# Substitutions in a minibinder against S-adenosylmethionine decarboxylase

The target was S-adenosylmethionine decarboxylase from cyanobacteria (Cyanophyceae), an enzyme of polyamine synthesis. The site was mostly a β-sheet face bearing histidines and other aromatic and aliphatic side chains, approached by a 64-residue, three-helix binder. All structures and effects here came from structure prediction, and no binding was measured.

Target sequence: MECDPTRLTSHHFIAVLPVAQSVYQWREADFVNLLRTAVQQAQLTIVGEAAFSFTPTGVSAVALLAESHIALHFWPEHGKVTIDIHICDYSDRNRQKAETLAQQMTEKLSRSPDPNLQQWQQFSTQG

Starting binder: NEERYEKRIKYFIKQAKKAKSKKDRIILLIFAIAHSILLAYLNGDKEAFEKFSKKAMKVKKKVR

Folding the sequences together gives this model.
Amino acid sequence: MECDPTRLTSHHFIAVLPVAQSVYQWREADFVNLLRTAVQQAQLTIVGEAAFSFTPTGVSAVALLAESHIALHFWPEHGKVTIDIHICDYSDRNRQKAETLAQQMTEKLSRSPDPNLQQWQQFSTQG
Amino acid sequence: NEERYEKRIKYFIKQAKKAKSKKDRIILLIFAIAHSILLAYLNGDKEAFEKFSKKAMKVKKKVR
């Protein structure tokens, strides 16, 4: 008989979002600024961030949070950004913050609100 | 497009091995793992998705 009530459950919010026309002009600093602003508005704390540009196209950016991360990958040839919000300590409080973060990312990247997160899929691990 | 993900993953792993600070190494590893998670998601590979999700958790615990 085994019982491990202390095992952590992590949670992902994942989306493939179309981008607004202005995003095609964005560079690494713009994606980092997007992450900083969205994370701050979700009342989360950034521990570190970085972005990289790829040849021939594309940008990836990451923000590390205290127990979580958000990663994005811009595919300009497809007009899309793929996003993974990974919350390592998924609680009611962190759920609300992660939902706010996903809503902010959608609005800023697509300029189209998604208050019910219909463009997002959610997955739990070790759950 | 799978080849592009794999090329980026290899690049970030190689850079993480060269990183001189713990913070830089963690960030570069998370770049590689985040690409791996999204590749697994797009391929519908549940086993790989869970594997890399757990790996991301372990790497992020080292931030402290």

Each mutant was made from, and compared with, the best design so far, called the template.

## 1. Ala34→Val/Ala56→Glu

Binder Ala34 (helix 2) and Ala56 (helix 3) only grazed target histidines, including His69. The pair of substitutions was predicted to be very harmful, and no reliable binding mode emerged. Larger side chains may not have fitted, though either could have been responsible.

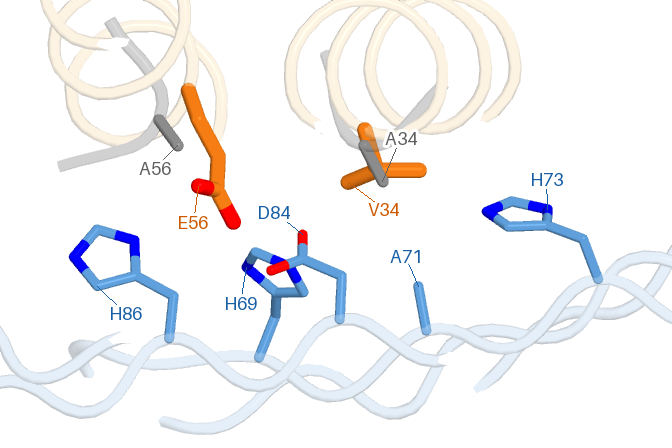
Ala34→Val/Ala56→Glu is shown near target His69, His73 and His86, with old side chains gray, new ones orange and target residues blue. These views use one predicted model apiece and draw its polar contacts as dashes; a bond that most other predictions lack is treated as absent in the text.

## 2. Phe49→Tyr

In binder helix 3, Phe49 packed against target His12, Ile14 and Phe123. Predicted affinity was lower with tyrosine. It kept those partners and hydrogen-bonded to His12, but binder Ser53 and Ile37 lost interactions with that histidine, suggesting that the hydroxyl disturbed its neighbors.

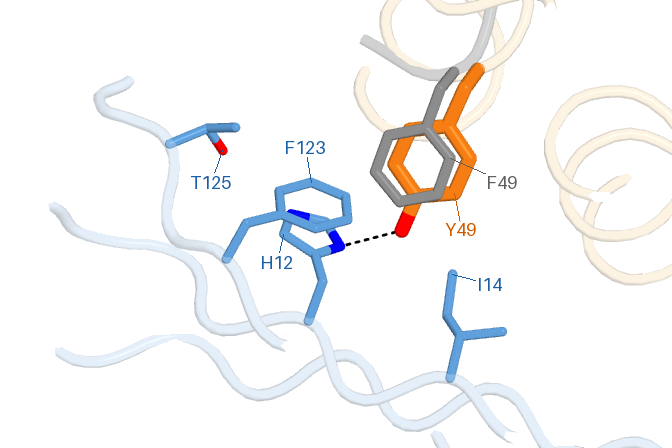
Phe49→Tyr is shown with target His12, Ile14 and Phe123.

## 3. Asn1→Met/Lys60→His

The binder's N-terminal Asn1 brushed target His78, while Lys60 (helix 3) lay against Leu64 and Ser68 and hydrogen-bonded to His69 and His86. This mutant was a better predicted binder and became the template. Met1 packed on target Trp75 and His78. His60 kept the His69 bond, added one to the Glu67 backbone and rested against Ser68 and His86. Either the added nonpolar contact or the compact polar ring could have supplied the gain.

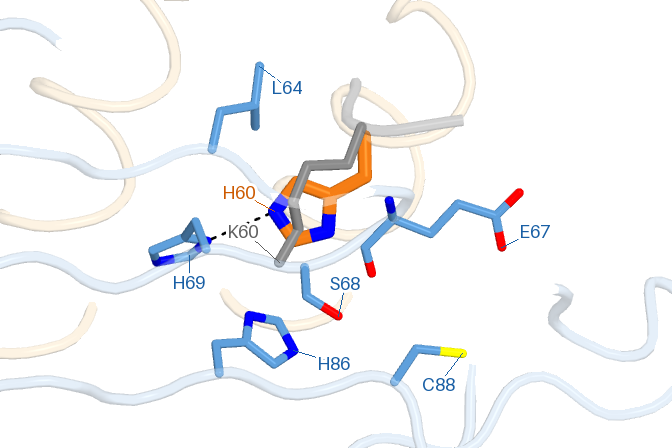
Lys60→His is shown with target Glu67, Ser68, His69 and His86.

## 4. Arg8→Tyr

Binder Arg8 (helix 1) lay against target Phe54 and Trp75 and hydrogen-bonded to the Thr57 backbone. The substitution was expected to enhance affinity greatly and was carried forward. Tyr8 packed on Phe54, His73 and Trp75, and binder Tyr11 now reached Phe54 too. A rigid, uncharged ring probably suited this aromatic cluster better than a flexible cation.

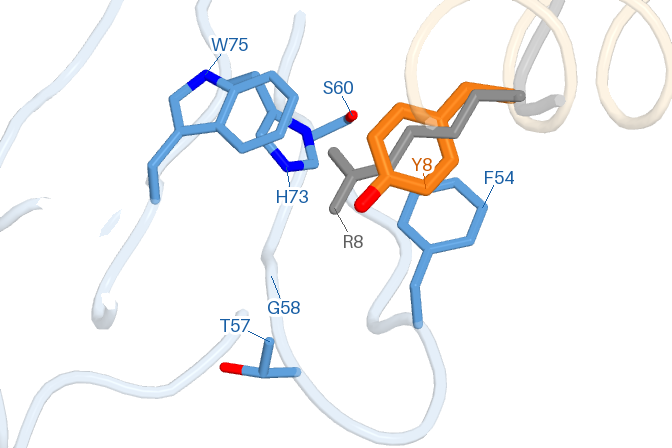
Arg8→Tyr is shown among target Phe54, His73 and Trp75.

## 5. Tyr41→Phe

On binder helix 2, Tyr41 contacted target Ile14, Gln121 and Phe123. Removing its hydroxyl was predicted to destabilize the complex. Phenylalanine kept the same partners, so the local contacts did not explain the loss.

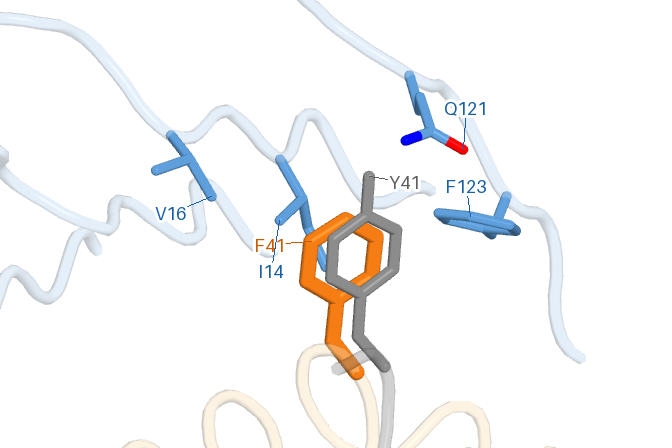
Tyr41→Phe is shown with target Ile14, Gln121 and Phe123.

## 6. Tyr11→Phe

Binder Tyr11 (helix 1) rested on target Phe52 and Phe54. The substitution was predicted to be helpful, giving a new template. The contacts were unchanged, but a ring without a hydroxyl may have been easier to bury against two phenylalanines.

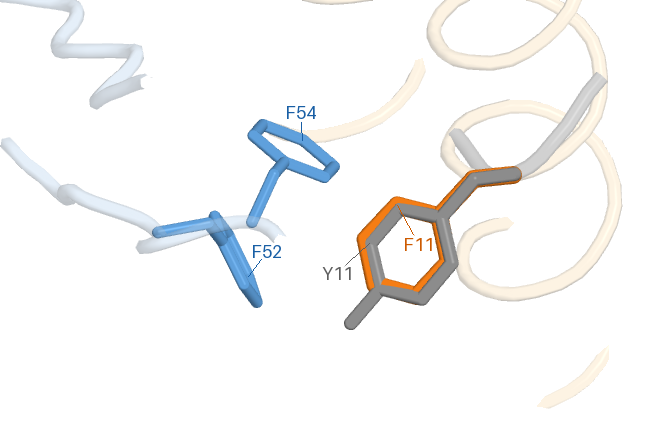
Tyr11→Phe is shown beside target Phe52 and Phe54.

## 7. Tyr5→Leu

Also in binder helix 1, Tyr5 packed on target His73 and Trp75 and hydrogen-bonded to Thr82. The leucine mutant was a poorer predicted binder. It retained only Trp75, probably because it lacked both the reach and the hydroxyl of tyrosine.

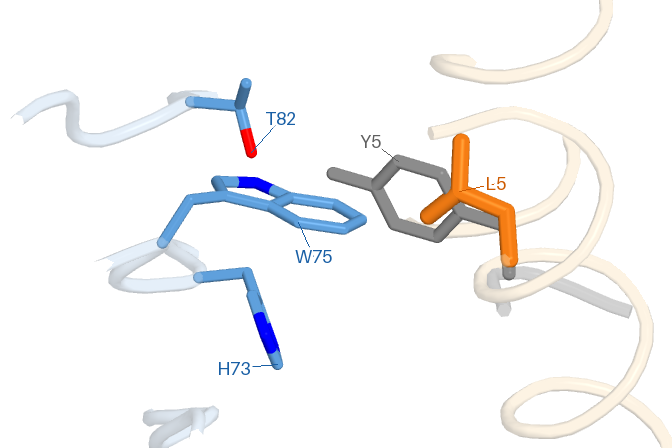
Tyr5→Leu is shown with target His73, Trp75 and Thr82.

## 8. Phe49→Asp/Val63→Leu

Binder Phe49 covered target His12, Ile14 and Phe123, and Val63, at the end of helix 3, touched Leu64. Predicted affinity fell sharply. Leu63 kept its partner, while Asp49 contacted only Phe123. A charge on this largely nonpolar patch was a plausible cause, although neither substitution was tested alone.

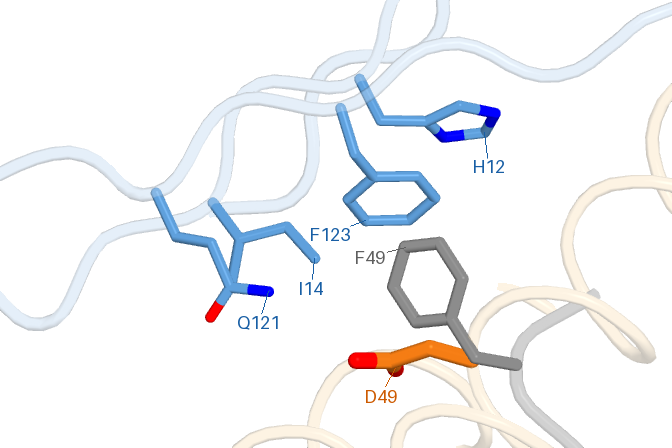
Phe49→Asp is shown with target His12, Ile14 and Phe123.

## 9. Phe12→Leu/Phe49→Tyr

Binder Phe12 (helix 1) packed on target Phe52, Phe54 and Ser60, and Phe49 on His12, Ile14 and Phe123. Together the substitutions were expected to reduce affinity greatly. Leu12 made no lasting contact, and Tyr49 lost His12. Tyr49 alone had been less damaging on an earlier template, so losing the ring at position 12 probably added to the harm.

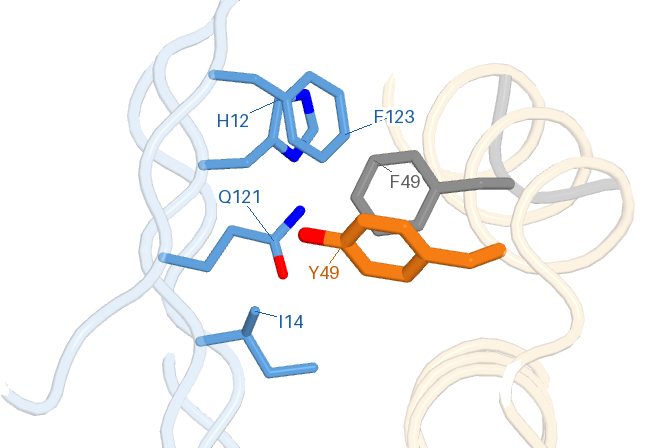
Phe49→Tyr is shown with target His12, Ile14, Gln121 and Phe123.

## 10. Leu38→Ile

From binder helix 2, Leu38 reached target Thr82, Ile83 and Asp84. The swap was predicted to be harmless but no improvement, so the template stayed. Ile38 touched only Asp84, suggesting that the exact shape of this hydrophobic side chain mattered little.

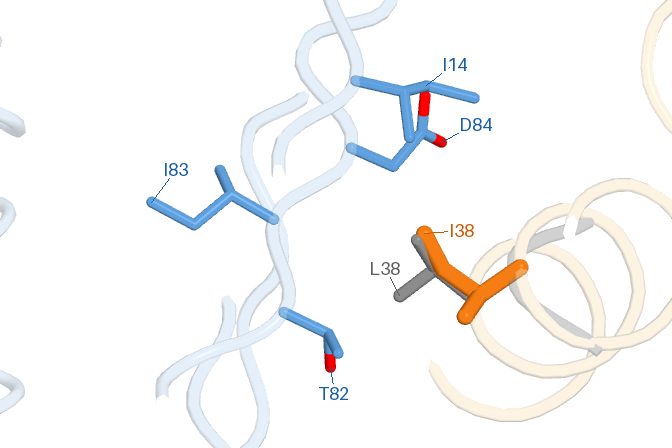
Leu38→Ile is shown with target Thr82, Ile83 and Asp84.

## 11. Ile30→Asn

Binder Ile30 (helix 2) packed against target His69. Asparagine was predicted to destabilize the complex severely, even though it hydrogen-bonded to His69 and touched Leu64. Burying an amide probably cost more than the bond repaid, and asparagine also tends to weaken helices.

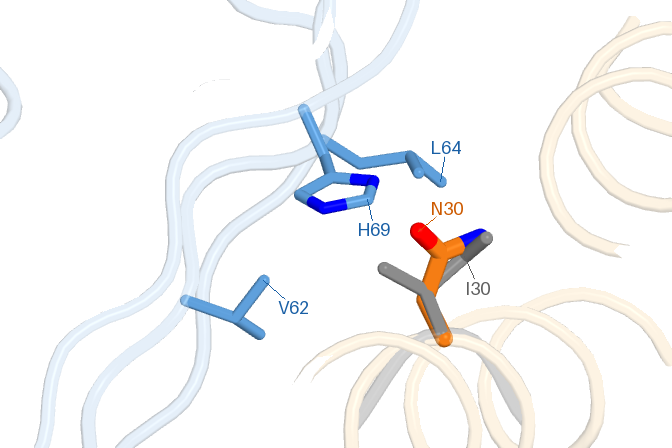
Ile30→Asn is shown with target Val62, Leu64 and His69.

## 12. Phe11→Leu

Binder Phe11 sat on target Phe52 and Phe54. This mutant was a much poorer predicted binder. Leu11 held neither contact, and binder Arg4 and Tyr8 came away from target Trp75. Hydrophobicity alone seemed insufficient without a ring's reach and flat face.

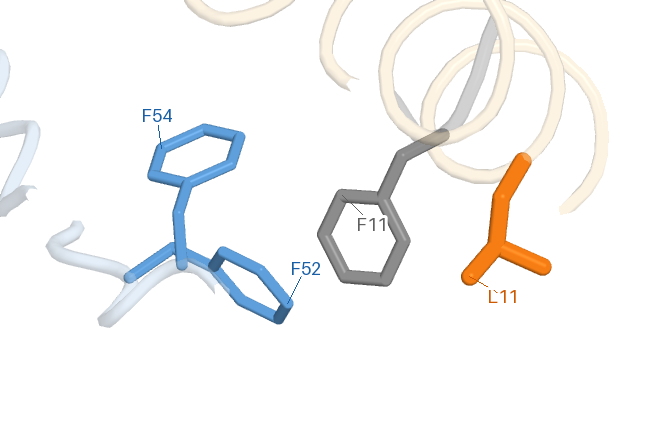
Phe11→Leu is shown beside target Phe52 and Phe54.

## 13. Arg4→Tyr/Tyr8→Phe

Binder Arg4 (helix 1) hydrogen-bonded to target Thr57, formed a salt bridge with Glu77 and lay on Trp75. Tyr8 packed on Phe54, His73 and Trp75, also hydrogen-bonding to His73. Predicted affinity was essentially unchanged, and the template was kept. Both new rings preserved the packing but none of the polar bonds. Those bonds may have been dispensable, unless the substitutions offset each other.

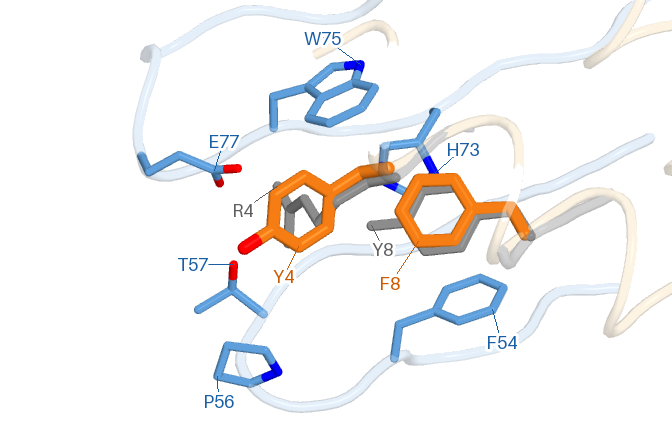
Arg4→Tyr/Tyr8→Phe is shown with target Phe54, Thr57, His73, Trp75 and Glu77.

## 14. Phe49→Met

Binder Phe49 again started against target His12, Ile14 and Phe123. Methionine was expected to leave affinity about the same and was not adopted. It touched only Phe123, just as aspartate had, so staying nonpolar seemed more important here than keeping every contact.

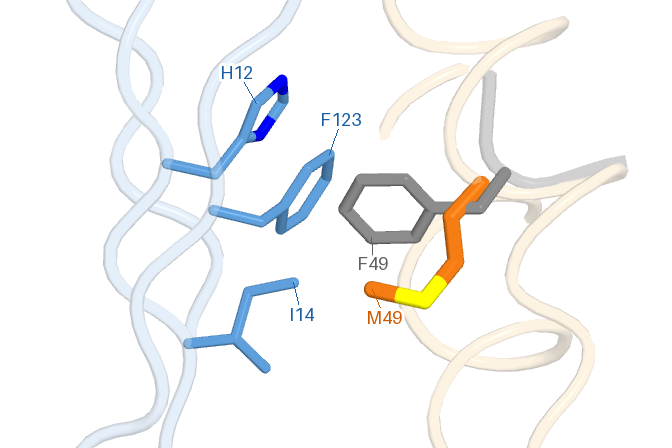
Phe49→Met is shown with target His12, Ile14 and Phe123.

## 15. Ile37→Leu

In binder helix 2, Ile37 contacted target His12. The substitution was predicted to be harmful. Leu37 kept His12 and reached Asp84, but binder Ser53 lost its hydrogen bond to target His86. The different branching may have shifted the neighboring helix.

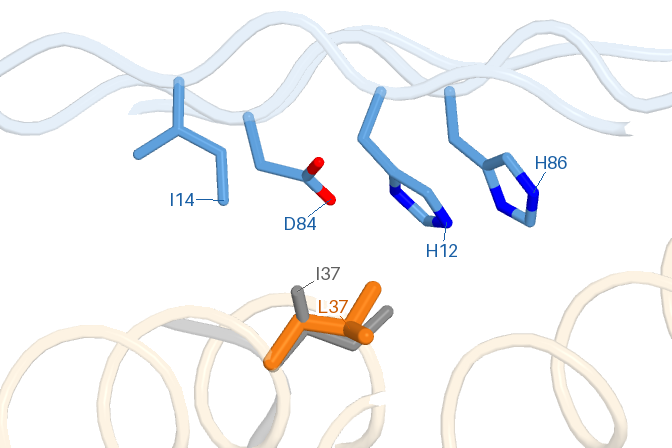
Ile37→Leu is shown with target His12, Asp84 and His86.

## 16. Lys61→Arg

Binder Lys61 (helix 3) had no persistent target contact. Predicted affinity hardly moved, and lysine was retained. Arginine merely skimmed target Pro5 and Leu8, consistent with a position at the rim of the interface.

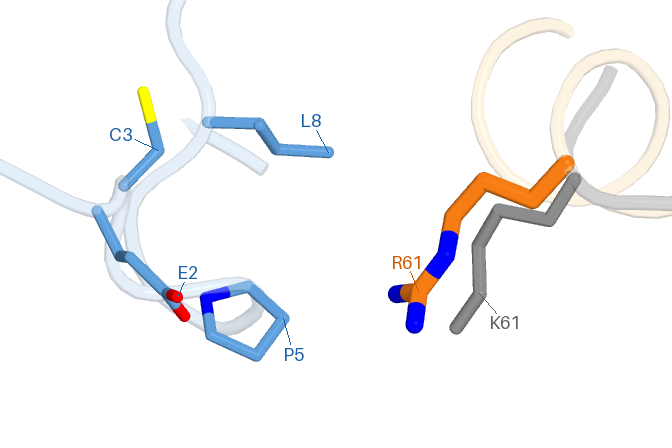
Lys61→Arg is shown near target Pro5 and Leu8.

## 17. Tyr8→Arg

Binder Tyr8 sat among target Phe54, His73 and Trp75, hydrogen-bonded to His73. Restoring arginine was expected to reduce affinity greatly. Arg8 kept Phe54 and Trp75 and bonded to Ser60, but lost His73. This mirrored mutant 4 and supported the inference that the cluster preferred a ring.

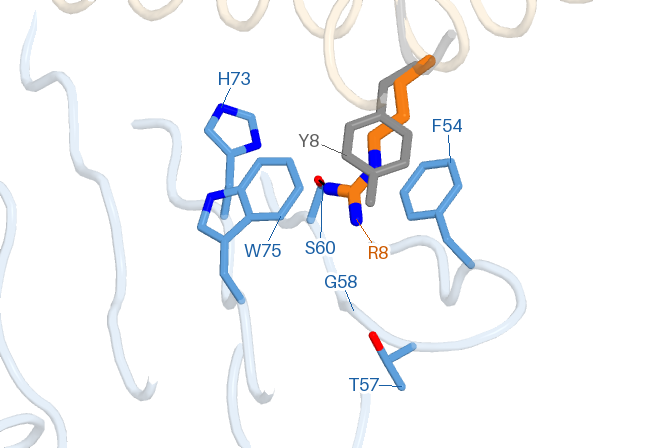
Tyr8→Arg is shown with target Phe54, Ser60, His73 and Trp75.

## What the predictions favored

The best design was mutant 6, carrying Asn1→Met/Arg8→Tyr/Tyr11→Phe/Lys60→His. It was a far better predicted binder than the start, with a confidently modelled interface.

Final binder: MEERYEKYIKFFIKQAKKAKSKKDRIILLIFAIAHSILLAYLNGDKEAFEKFSKKAMKVHKKVR

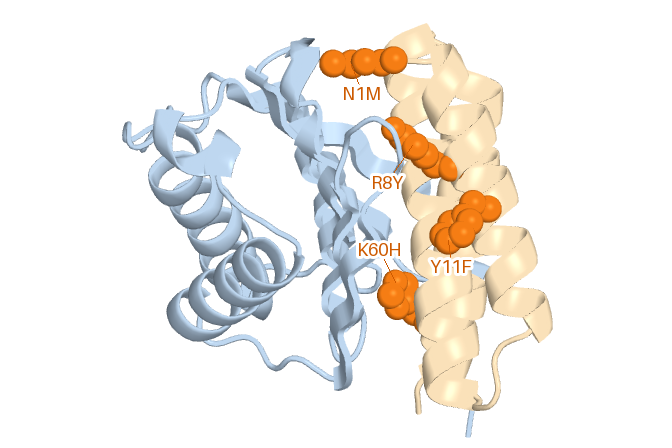
The final complex is shown with the target pale blue, the binder pale orange and side chains that differ from the start as orange spheres.

Above all, the predictions favored aromatic rings on helix 1 against target Phe52, Phe54, His73 and Trp75: tyrosine at binder positions 5 and 8, and phenylalanine at 11 and probably 12. They also favored Ile30 against target His69, Ile37 against His12, Tyr41 against Ile14 and Phe123, and nonpolar phenylalanine or methionine at 49. Met1 and His60 helped as a pair, while 38 and 61 accepted conservative substitutions. Binder Phe31 and Ser53 contacted the sheet but were never varied.

The predictions argued against leucine in place of the helix 1 rings or Ile37, arginine at 8, polar groups at 30 or 49, and enlarging Ala34 and Ala56 together. A new hydrogen bond did not compensate where the site apparently preferred nonpolar or aromatic packing.